# Mutations at the interface of a minibinder with a putative metal chaperone

The target was a putative bacterial metal chaperone, or possibly one domain of it.

Target sequence: MINNIEGFTSVSYETFEPFSLRKFQYFLDNQISQNVFRAKGILWFMESERKHIFHLSGKRFSLDDEEWTKEKSNKIVLIGKNLDHQTIKNQLSSCRFNSD

Starting binder sequence: NEKLRALEKYLKKLKSPKSFEEKLKAIEEVNHELEEFLKEDNNMNIYEYEFADKLADLAVYSEHYSREEVEEKYEDLIKALEKAIENQ

In silico complex, binder last:
Amino acid sequence: MINNIEGFTSVSYETFEPFSLRKFQYFLDNQISQNVFRAKGILWFMESERKHIFHLSGKRFSLDDEEWTKEKSNKIVLIGKNLDHQTIKNQLSSCRFNSD
Amino acid sequence: NEKLRALEKYLKKLKSPKSFEEKLKAIEEVNHELEEFLKEDNNMNIYEYEFADKLADLAVYSEHYSREEVEEKYEDLIKALEKAIENQ
């Protein structure tokens, strides 16, 4: 029974609206479930002209950047244990720059 | 076993494409189907986790990778899925 993951879930989110970097940082610092094992994203922040490549593993993340070559959007997948899909989608939707 | 049937369905979908664009479409389709399946059956072994991780990697990052990188990772994805099926 080694490495069996009970409650494994995957949650995808995509929007063609930009995120606020400040709101996304708040999500990472204060809202993201501790049960998220990994997150993978191509992110568009209103504050930046560049595409951001987001990786999260455990409690560490990285954010690299490069030029956009296609339509700007936010796309992220979170993988973890017993993640609440609706809650996560709502939290990510609240990261949109104009979500207020 | 419903999980085994789902995994075999994903394998068929991933091996059917003949073009790069069809492979990209298959990645998106299988990613969404797995997400939906996991809402119902969410107990995964390490092989299934590795498949899901590689699938998410391609679903998110394929536009970032070169075509050559995507093709290589696509073959690795298929191998990971075959491993998961073998270990059912």
């Amino acid at each position: 029974m080694i490495n069996n993951i009970e409650g494994f879930t995957s949650v995808s989110y995509e929007t063609f609206e930009p995120f606020s970097l400040r709101k996304f940082q708040y999500f990472l610092d204060n809202q993201i479930s501790q049960n998220v094992f990994r997150a993978k994203g191509i992110l568009w922040f209103m504050e930046s002209e560049r595409k951001h490549i987001f990786h999260l593993s455990g409690k560490r993340f990285s954010l690299d950047d490069e030029e956009w070559t296609k339509e700007k959007s936010n796309k992220i997948v979170l993988i973890g244990k017993n993640l609440d899909h609706q809650t996560i989608k709502n939290q990510l939707s609240s990261c949109r720059f104009n979500s207020d | 076993n419903e999980k085994l049937r789902a995994l075999e369905k994903y394998l068929k979908k991933l091996k059917s494409p003949k073009s790069f664009e069809e492979k990209l479409k298959a990645i998106e389709e299988v990613n969404h189907e797995l997400e939906e399946f996991l809402k119902e059956d969410n107990n995964m072994n390490i092989y299934e986790y590795e498949f899901a991780d590689k699938l998410a990697d391609l679903a998110v990052y394929s536009e970032h990778y070169s075509r050559e990188e995507v093709e290589e990772k696509y073959e690795d994805l298929i191998k990971a899925l075959e491993k998961a099926i073998e270990n059912q």

All structures and binding outcomes described here were computed, and none was measured.

## D53E and Y61S

Binder D53 formed salt bridges with target R38 and K40. Binder Y61 lay against target K40, G41, I42, I53 and H55, hydrogen-bonding to H55 and the backbone of G41 and F54. The predicted outcome of D53E with Y61S was a loss of binding. E53 kept the bridge to target R38 and reached I79, while S61 only grazed target I42. Losing either the ring or the K40 bridge could have been responsible.

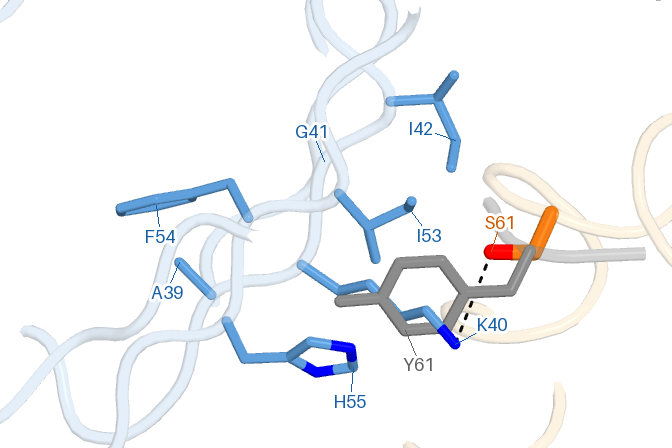
Y61S, with the old side chain in gray, the new one in orange, and target residues including K40, I42, I53 and H55 in blue. Dashes in these pictures mark polar contacts in a single prediction; a bond that most other predictions lack is treated as absent in the text.

## D57I

Binder D57 rested against target K40 and formed a salt bridge with it. When D57I was introduced into the template, still the starting design, predicted binding declined. Isoleucine still touched the lysine but could not pair with its charge, and binder A56 and Y61 lost some packing. An acid probably suited this positively charged neighbor better than a branched hydrocarbon did.

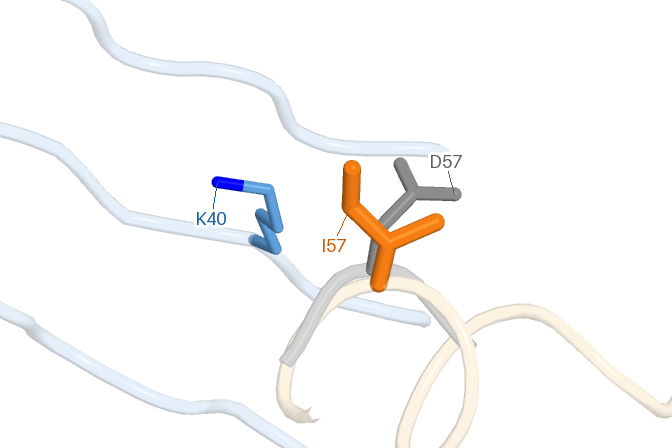
D57I beside target K40.

## E28K and Y61N

Binder E28 formed a salt bridge with target K75, and binder Y61 covered the target strands around G41 and I53. The variant carrying E28K and Y61N was predicted to bind more weakly than the template. K28 placed a positive charge near target K75, and N61 only brushed target I42 and H55. Repulsion and lost packing were both plausible causes.

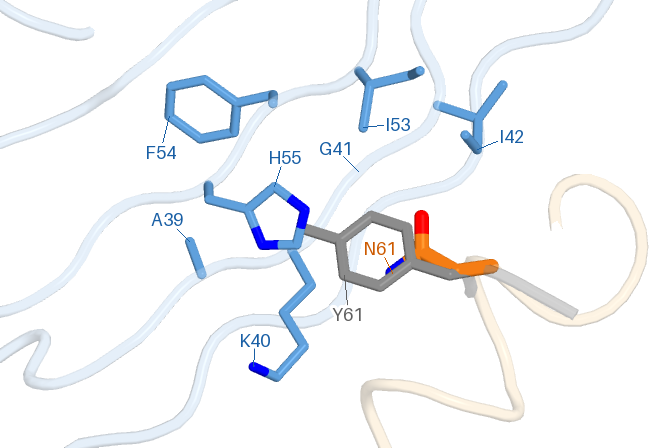
Y61N with target K40, G41, I42, I53 and H55.

## D53W and A56D

Binder D53 paired with target R38 and K40, while binder A56 sat against target K40 and V77. Together, D53W and A56D made for a far worse binder in the predictions. W53 contacted target R38, K40 and I79 without salt bridges, and D56 lay against target V77 and I79. The chemistry appeared doubly mismatched, with an acid removed from basic partners and another pressed onto a hydrophobic surface.

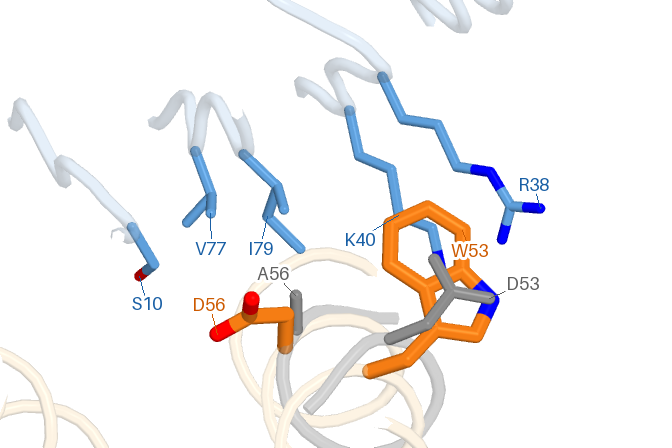
D53W and A56D with target R38, K40, V77 and I79.

## N43G and H64R

Binder N43, in a loop, touched target E6; H64, in the binder's third helix, touched target I53 and hydrogen-bonded to E66. The computed outcome of N43G with H64R was a gain in binding, and this variant became the template. G43 lay lightly along target I5 to F8. R64 formed a salt bridge with target E66 and contacted I42 and I53, while binder E63 gained packing against target I42 and a bridge to K51. These additions may have outweighed the lost bridge between binder D57 and target K40, although the glycine could also have contributed.

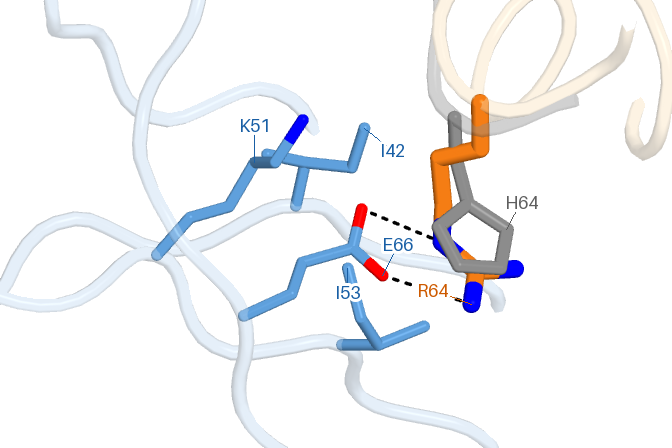
H64R with target I42, K51, I53 and E66.

## N45L

Binder loop residue N45 made only glancing contact with target N4. With N45L introduced, predicted binding held steady, and the template was kept. Leucine found no stable partner on the target, suggesting that this position contributed little.

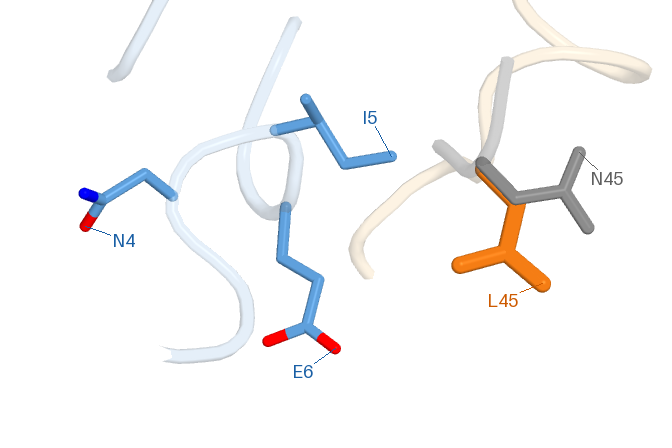
N45L near target N4, I5 and E6.

## Y61S

Binder Y61 still covered target K40, G41, I42, I53 and H55 and hydrogen-bonded to the target backbone. Modelled binding of the Y61S variant was far weaker than that of the template. Serine retained only a faint contact with target I42. Made alone, the mutation indicated that a small polar residue could not replace the tyrosine's packing and hydrogen bonds in this template.

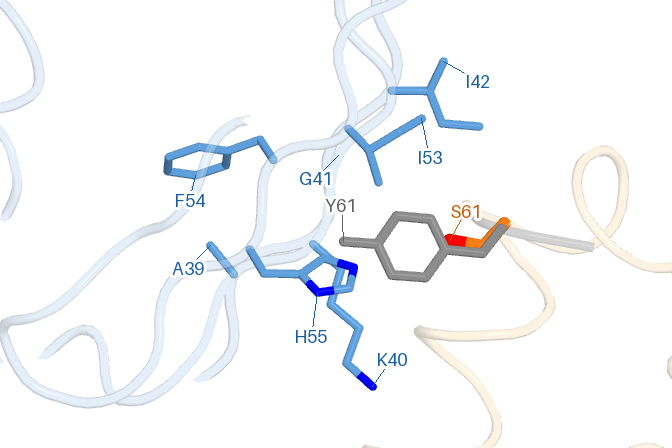
Y61S with target G41, I42, I53, F54 and H55.

## G43Q

Binder G43 skimmed target I5 to F8. G43Q made for an essentially unchanged binder in the predictions and was not retained. Glutamine lightly touched target G7 and F8, and binder N42 gained contact with target T9. The loop apparently did not require glycine at this stage.

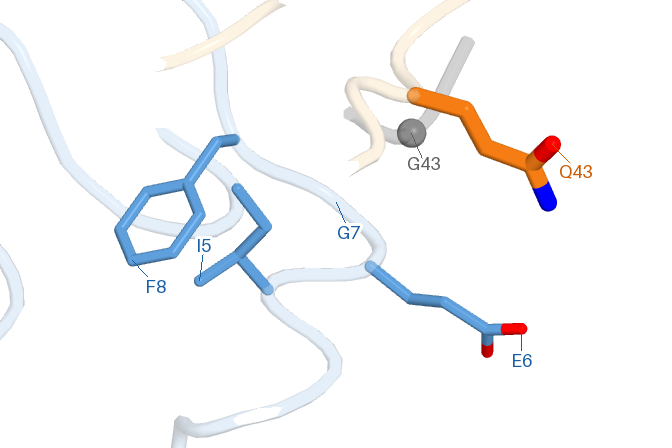
G43Q alongside target I5, E6, G7 and F8.

## L38I and E63N

Binder L38 touched target T9, while binder E63 contacted target I42 and K70 and formed a salt bridge with K51. L38I with E63N resulted in a predicted loss of binding. I38 still reached target T9, but N63 kept only target K70. The shorter, neutral residue at 63 was the likelier cause, though the mutations were not separated.

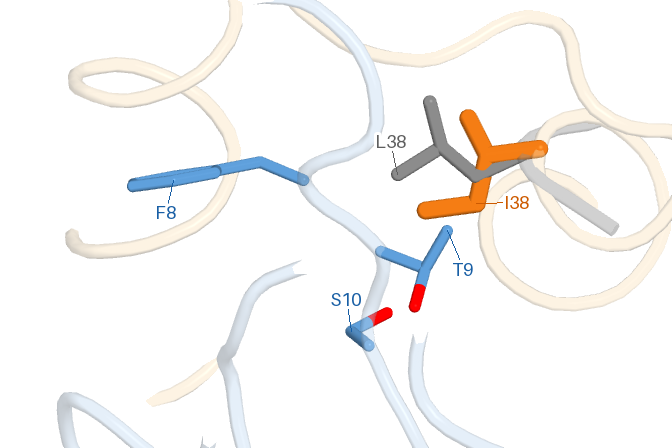
L38I with target F8, T9 and S10.

## G43K and Y61M

Binder G43 lay loosely beside target I5 to F8, and binder Y61 combined ring packing with hydrogen bonds to the backbone of target G41 and F54. When G43K and Y61M entered the template, computed binding declined. K43 touched target E6. M61 covered the same residues as tyrosine without the hydrogen bonds, and binder A56 and V60 lost contact with target K40. A flexible chain may have substituted poorly for a flat ring, but the lysine could have shared responsibility.

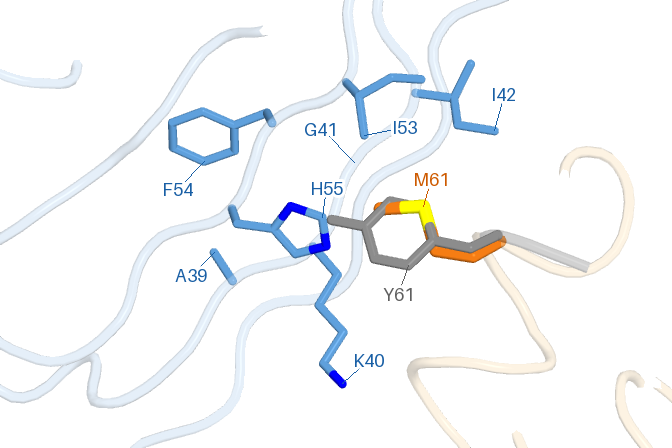
Y61M with target K40, G41, I42, I53 and H55.

## D57Q and V60D

Binder D57 touched target K40, and binder V60 nestled against target K40, G41 and V77. Predicted binding of the variant with D57Q and V60D was far weaker than the template's. It could not be placed reliably on the target, so its contacts were unknown. Burying a charge in place of valine would probably be costly, although an effect of D57Q could not be excluded.

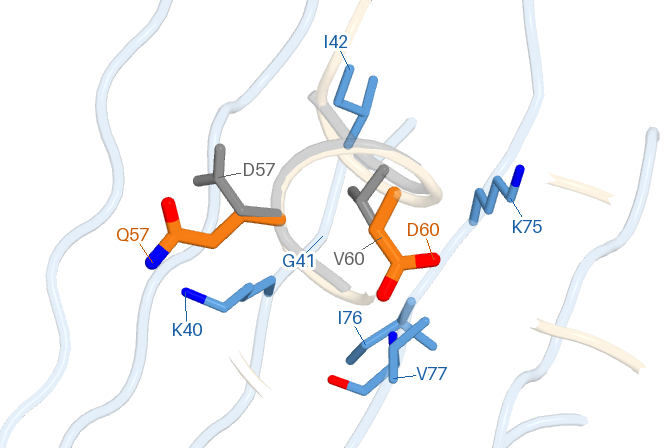
V60D and D57Q laid onto the earlier design's pose, with target K40, G41, I42 and V77.

## I46P

Binder I46, at the start of the third helix, had no persistent contact with the target. I46P made for a better predicted binder and was carried forward. Proline grazed target I2 and N3, and binder N42 gained contact with target G7. Such light contacts hardly explained the gain; proline, often favorable at the start of a helix, may have steadied the adjoining loop.

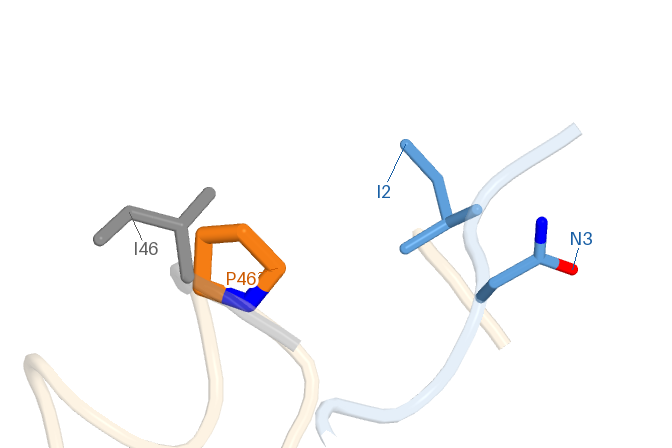
I46P near target I2 and N3.

## Y49F and R64H

Binder Y49 lay against target F8 and I79, while binder R64 contacted target I42 and I53 and paired with E66. The modelled outcome of Y49F with R64H was a loss of binding. F49 kept its partners and added target R38. H64 lost target I42 and held E66 by a hydrogen bond, and binder E63 lost target I42 and K51. The lost contacts pointed mainly toward position 64.

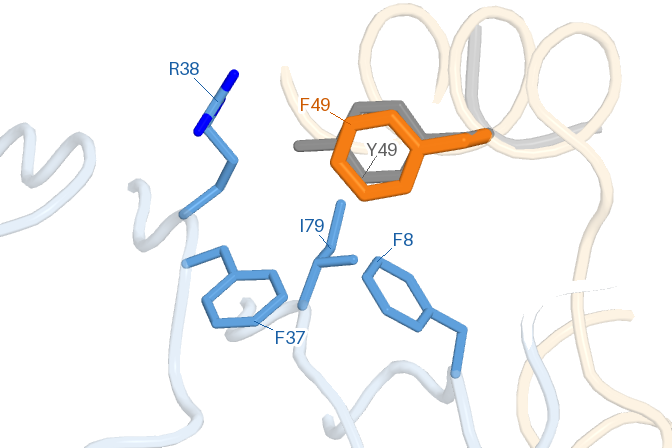
Y49F with target F8, F37, R38 and I79.

## R64H

Binder R64, which spanned target I42, I53 and E66, was next mutated alone. When R64H was introduced, predicted binding declined. Histidine again touched target I53 and hydrogen-bonded to E66, and binder E63 again lost target I42 and K51. This reversal was thus sufficient for a loss, perhaps because histidine supported the neighboring glutamate's contacts less well.

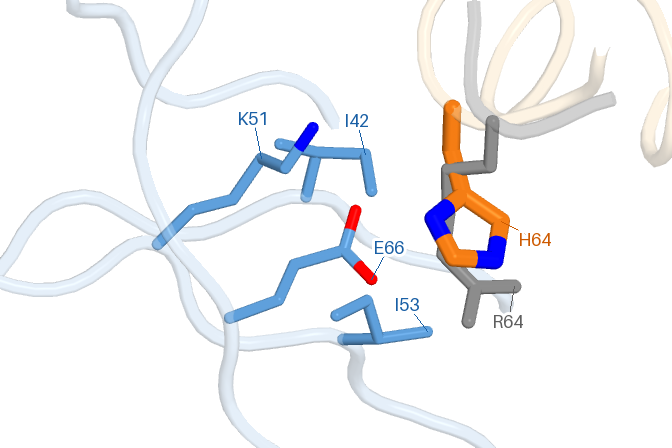
R64H with target I42, K51, I53 and E66.

## K39E and N42P

Binder K39 touched target H85 and sat near the similarly charged K89; binder N42 contacted target G7 and hydrogen-bonded to its backbone. The variant with K39E and N42P was predicted to bind more strongly than the template and replaced it. E39 retained target H85, while P42 lay against target G7 and T9. Relief of repulsion, a stiffer loop or both could have accounted for the gain.

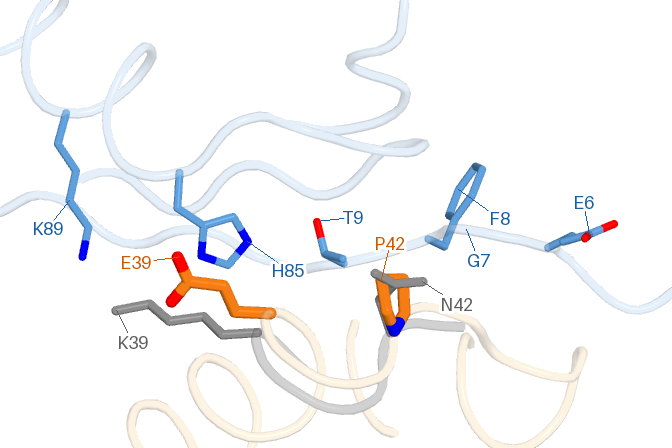
N42P and K39E with target G7, T9, H85 and K89.

## R64I

In the new template, binder R64 touched target I42 and I53 and formed a salt bridge with E66. R64I made for a comparable binder in the predictions, and arginine was kept. Isoleucine contacted target K51, I53 and E66, and binder D57 regained its bridge to target K40. The E66 bridge therefore seemed replaceable, at least when binder E63 kept its contacts.

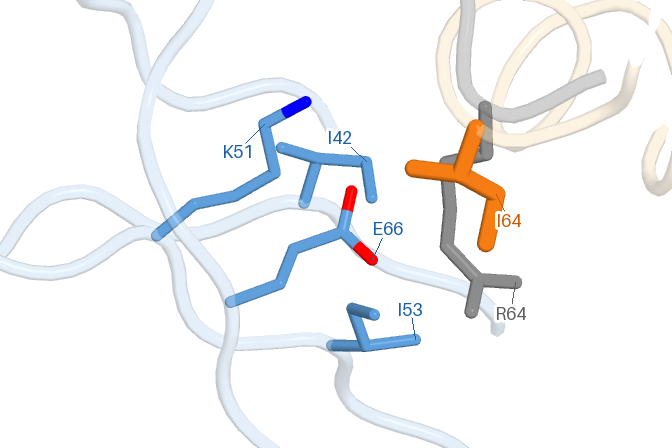
R64I with target I42, K51, I53 and E66.

## D57E and Y61N

Binder D57 touched target K40 without a salt bridge, and binder Y61 covered target K40, G41, I42 and I53. The predicted outcome of D57E with Y61N was no real change, so the template stood. E57 formed a bridge to target K40, whereas N61 made only faint contacts. The longer acid may have compensated for the missing ring, but the contacts did not fully explain this tolerance, given the large loss with Y61S.

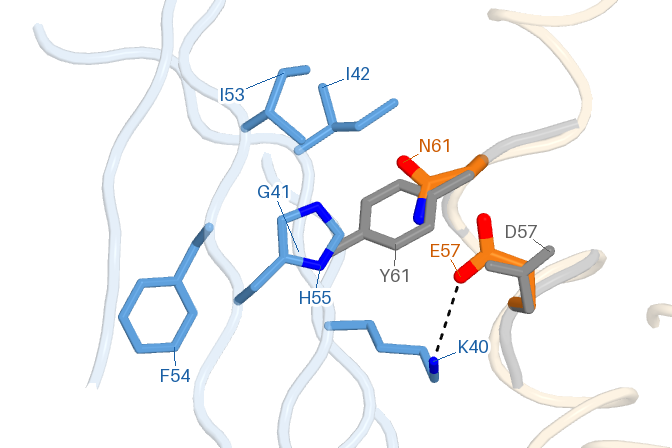
Y61N and D57E with target K40, I42, I53 and H55.

## E39D and G43Y

Binder E39 touched target H85, and binder G43 now shared a backbone hydrogen bond with target F8. When E39D and G43Y were introduced, computed binding fell steeply. D39 gained a salt bridge with target K89, but Y43 lay against target G7 without the backbone bond. Binder P42, P46 and Y49 lost target T9, I2 and I5, respectively. The bulky ring may have displaced the loop, now flanked by prolines, although its effect was not isolated.

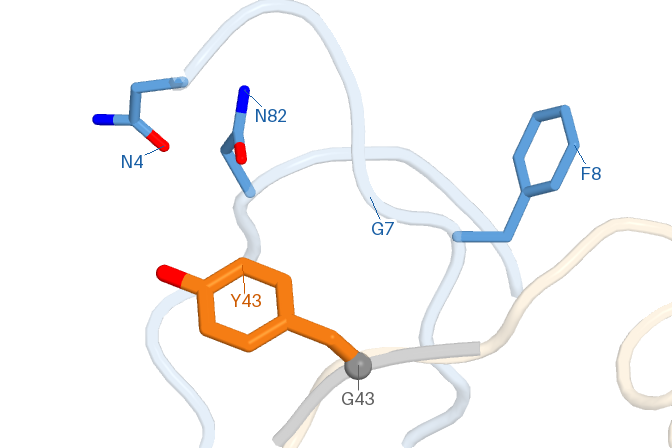
G43Y with the old binder laid onto the new pose, beside target N4, G7, F8 and N82.

## M44H and Y61F

Binder M44 contacted target F8 and T9 and shared a backbone hydrogen bond with I5; binder Y61 hydrogen-bonded to target G41 and F54. Predicted binding of the variant with M44H and Y61F was on par with the template, which was retained. H44 touched only target E6, while binder G43 gained a backbone bond to target G7. F61 preserved the ring packing without the hydrogen bonds, suggesting that the ring mattered more than its hydroxyl.

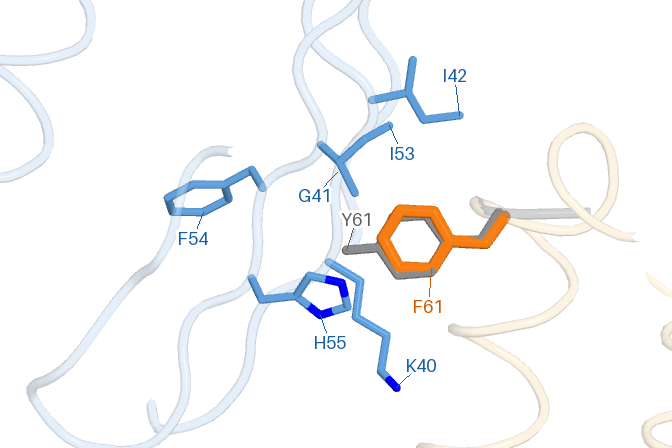
Y61F with target K40, G41, I42, I53 and H55.

## The final design and the target's preferences

The best design carried K39E, N42P, N43G, I46P and H64R. Its interface was modelled with confidence, and its predicted binding was far better than that of the starting design.

Final binder sequence: NEKLRALEKYLKKLKSPKSFEEKLKAIEEVNHELEEFLEEDPGMNPYEYEFADKLADLAVYSERYSREEVEEKYEDLIKALEKAIENQ

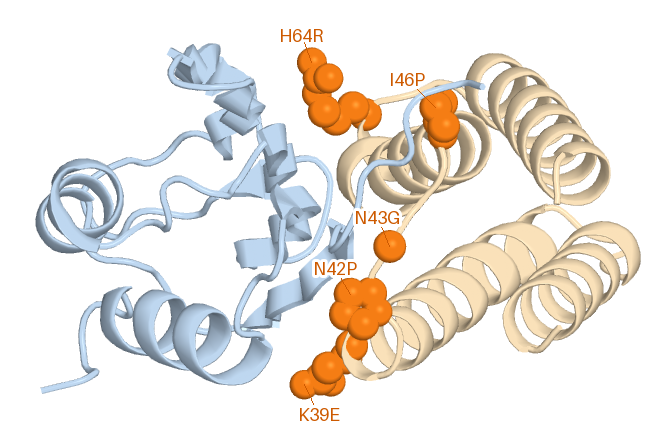
The final complex, with the target in pale blue, the binder in pale orange and side chains that differ from the start as orange spheres.

The predictions favored a binder whose third helix laid nonpolar side chains across the target's strands: compact A56 and V60 against target V77, and an aromatic ring at 61 over target G41, I42 and I53. Around these they favored acids at binder positions 53, 57 and 63, facing target K40 and K51, and arginine or isoleucine over histidine at 64. Binder Y49 covered target F8, and binder E28, N31 and E35 held target K75, S12 and K89, although their individual contributions were not tested.

Toward the target's N-terminal segment and H85, the predictions favored binder proline at 46, and glutamate at 39 together with proline at 42, with glycine at 43 lying against the target backbone. They disfavored serine at 61 and isoleucine at 57, and loss of the ring at 61 was tolerated only alongside D57E. On the less direct evidence of paired mutations, they also disfavored acids at 56 or 60, bulky rings at 43 or 53, and a positive charge at 28.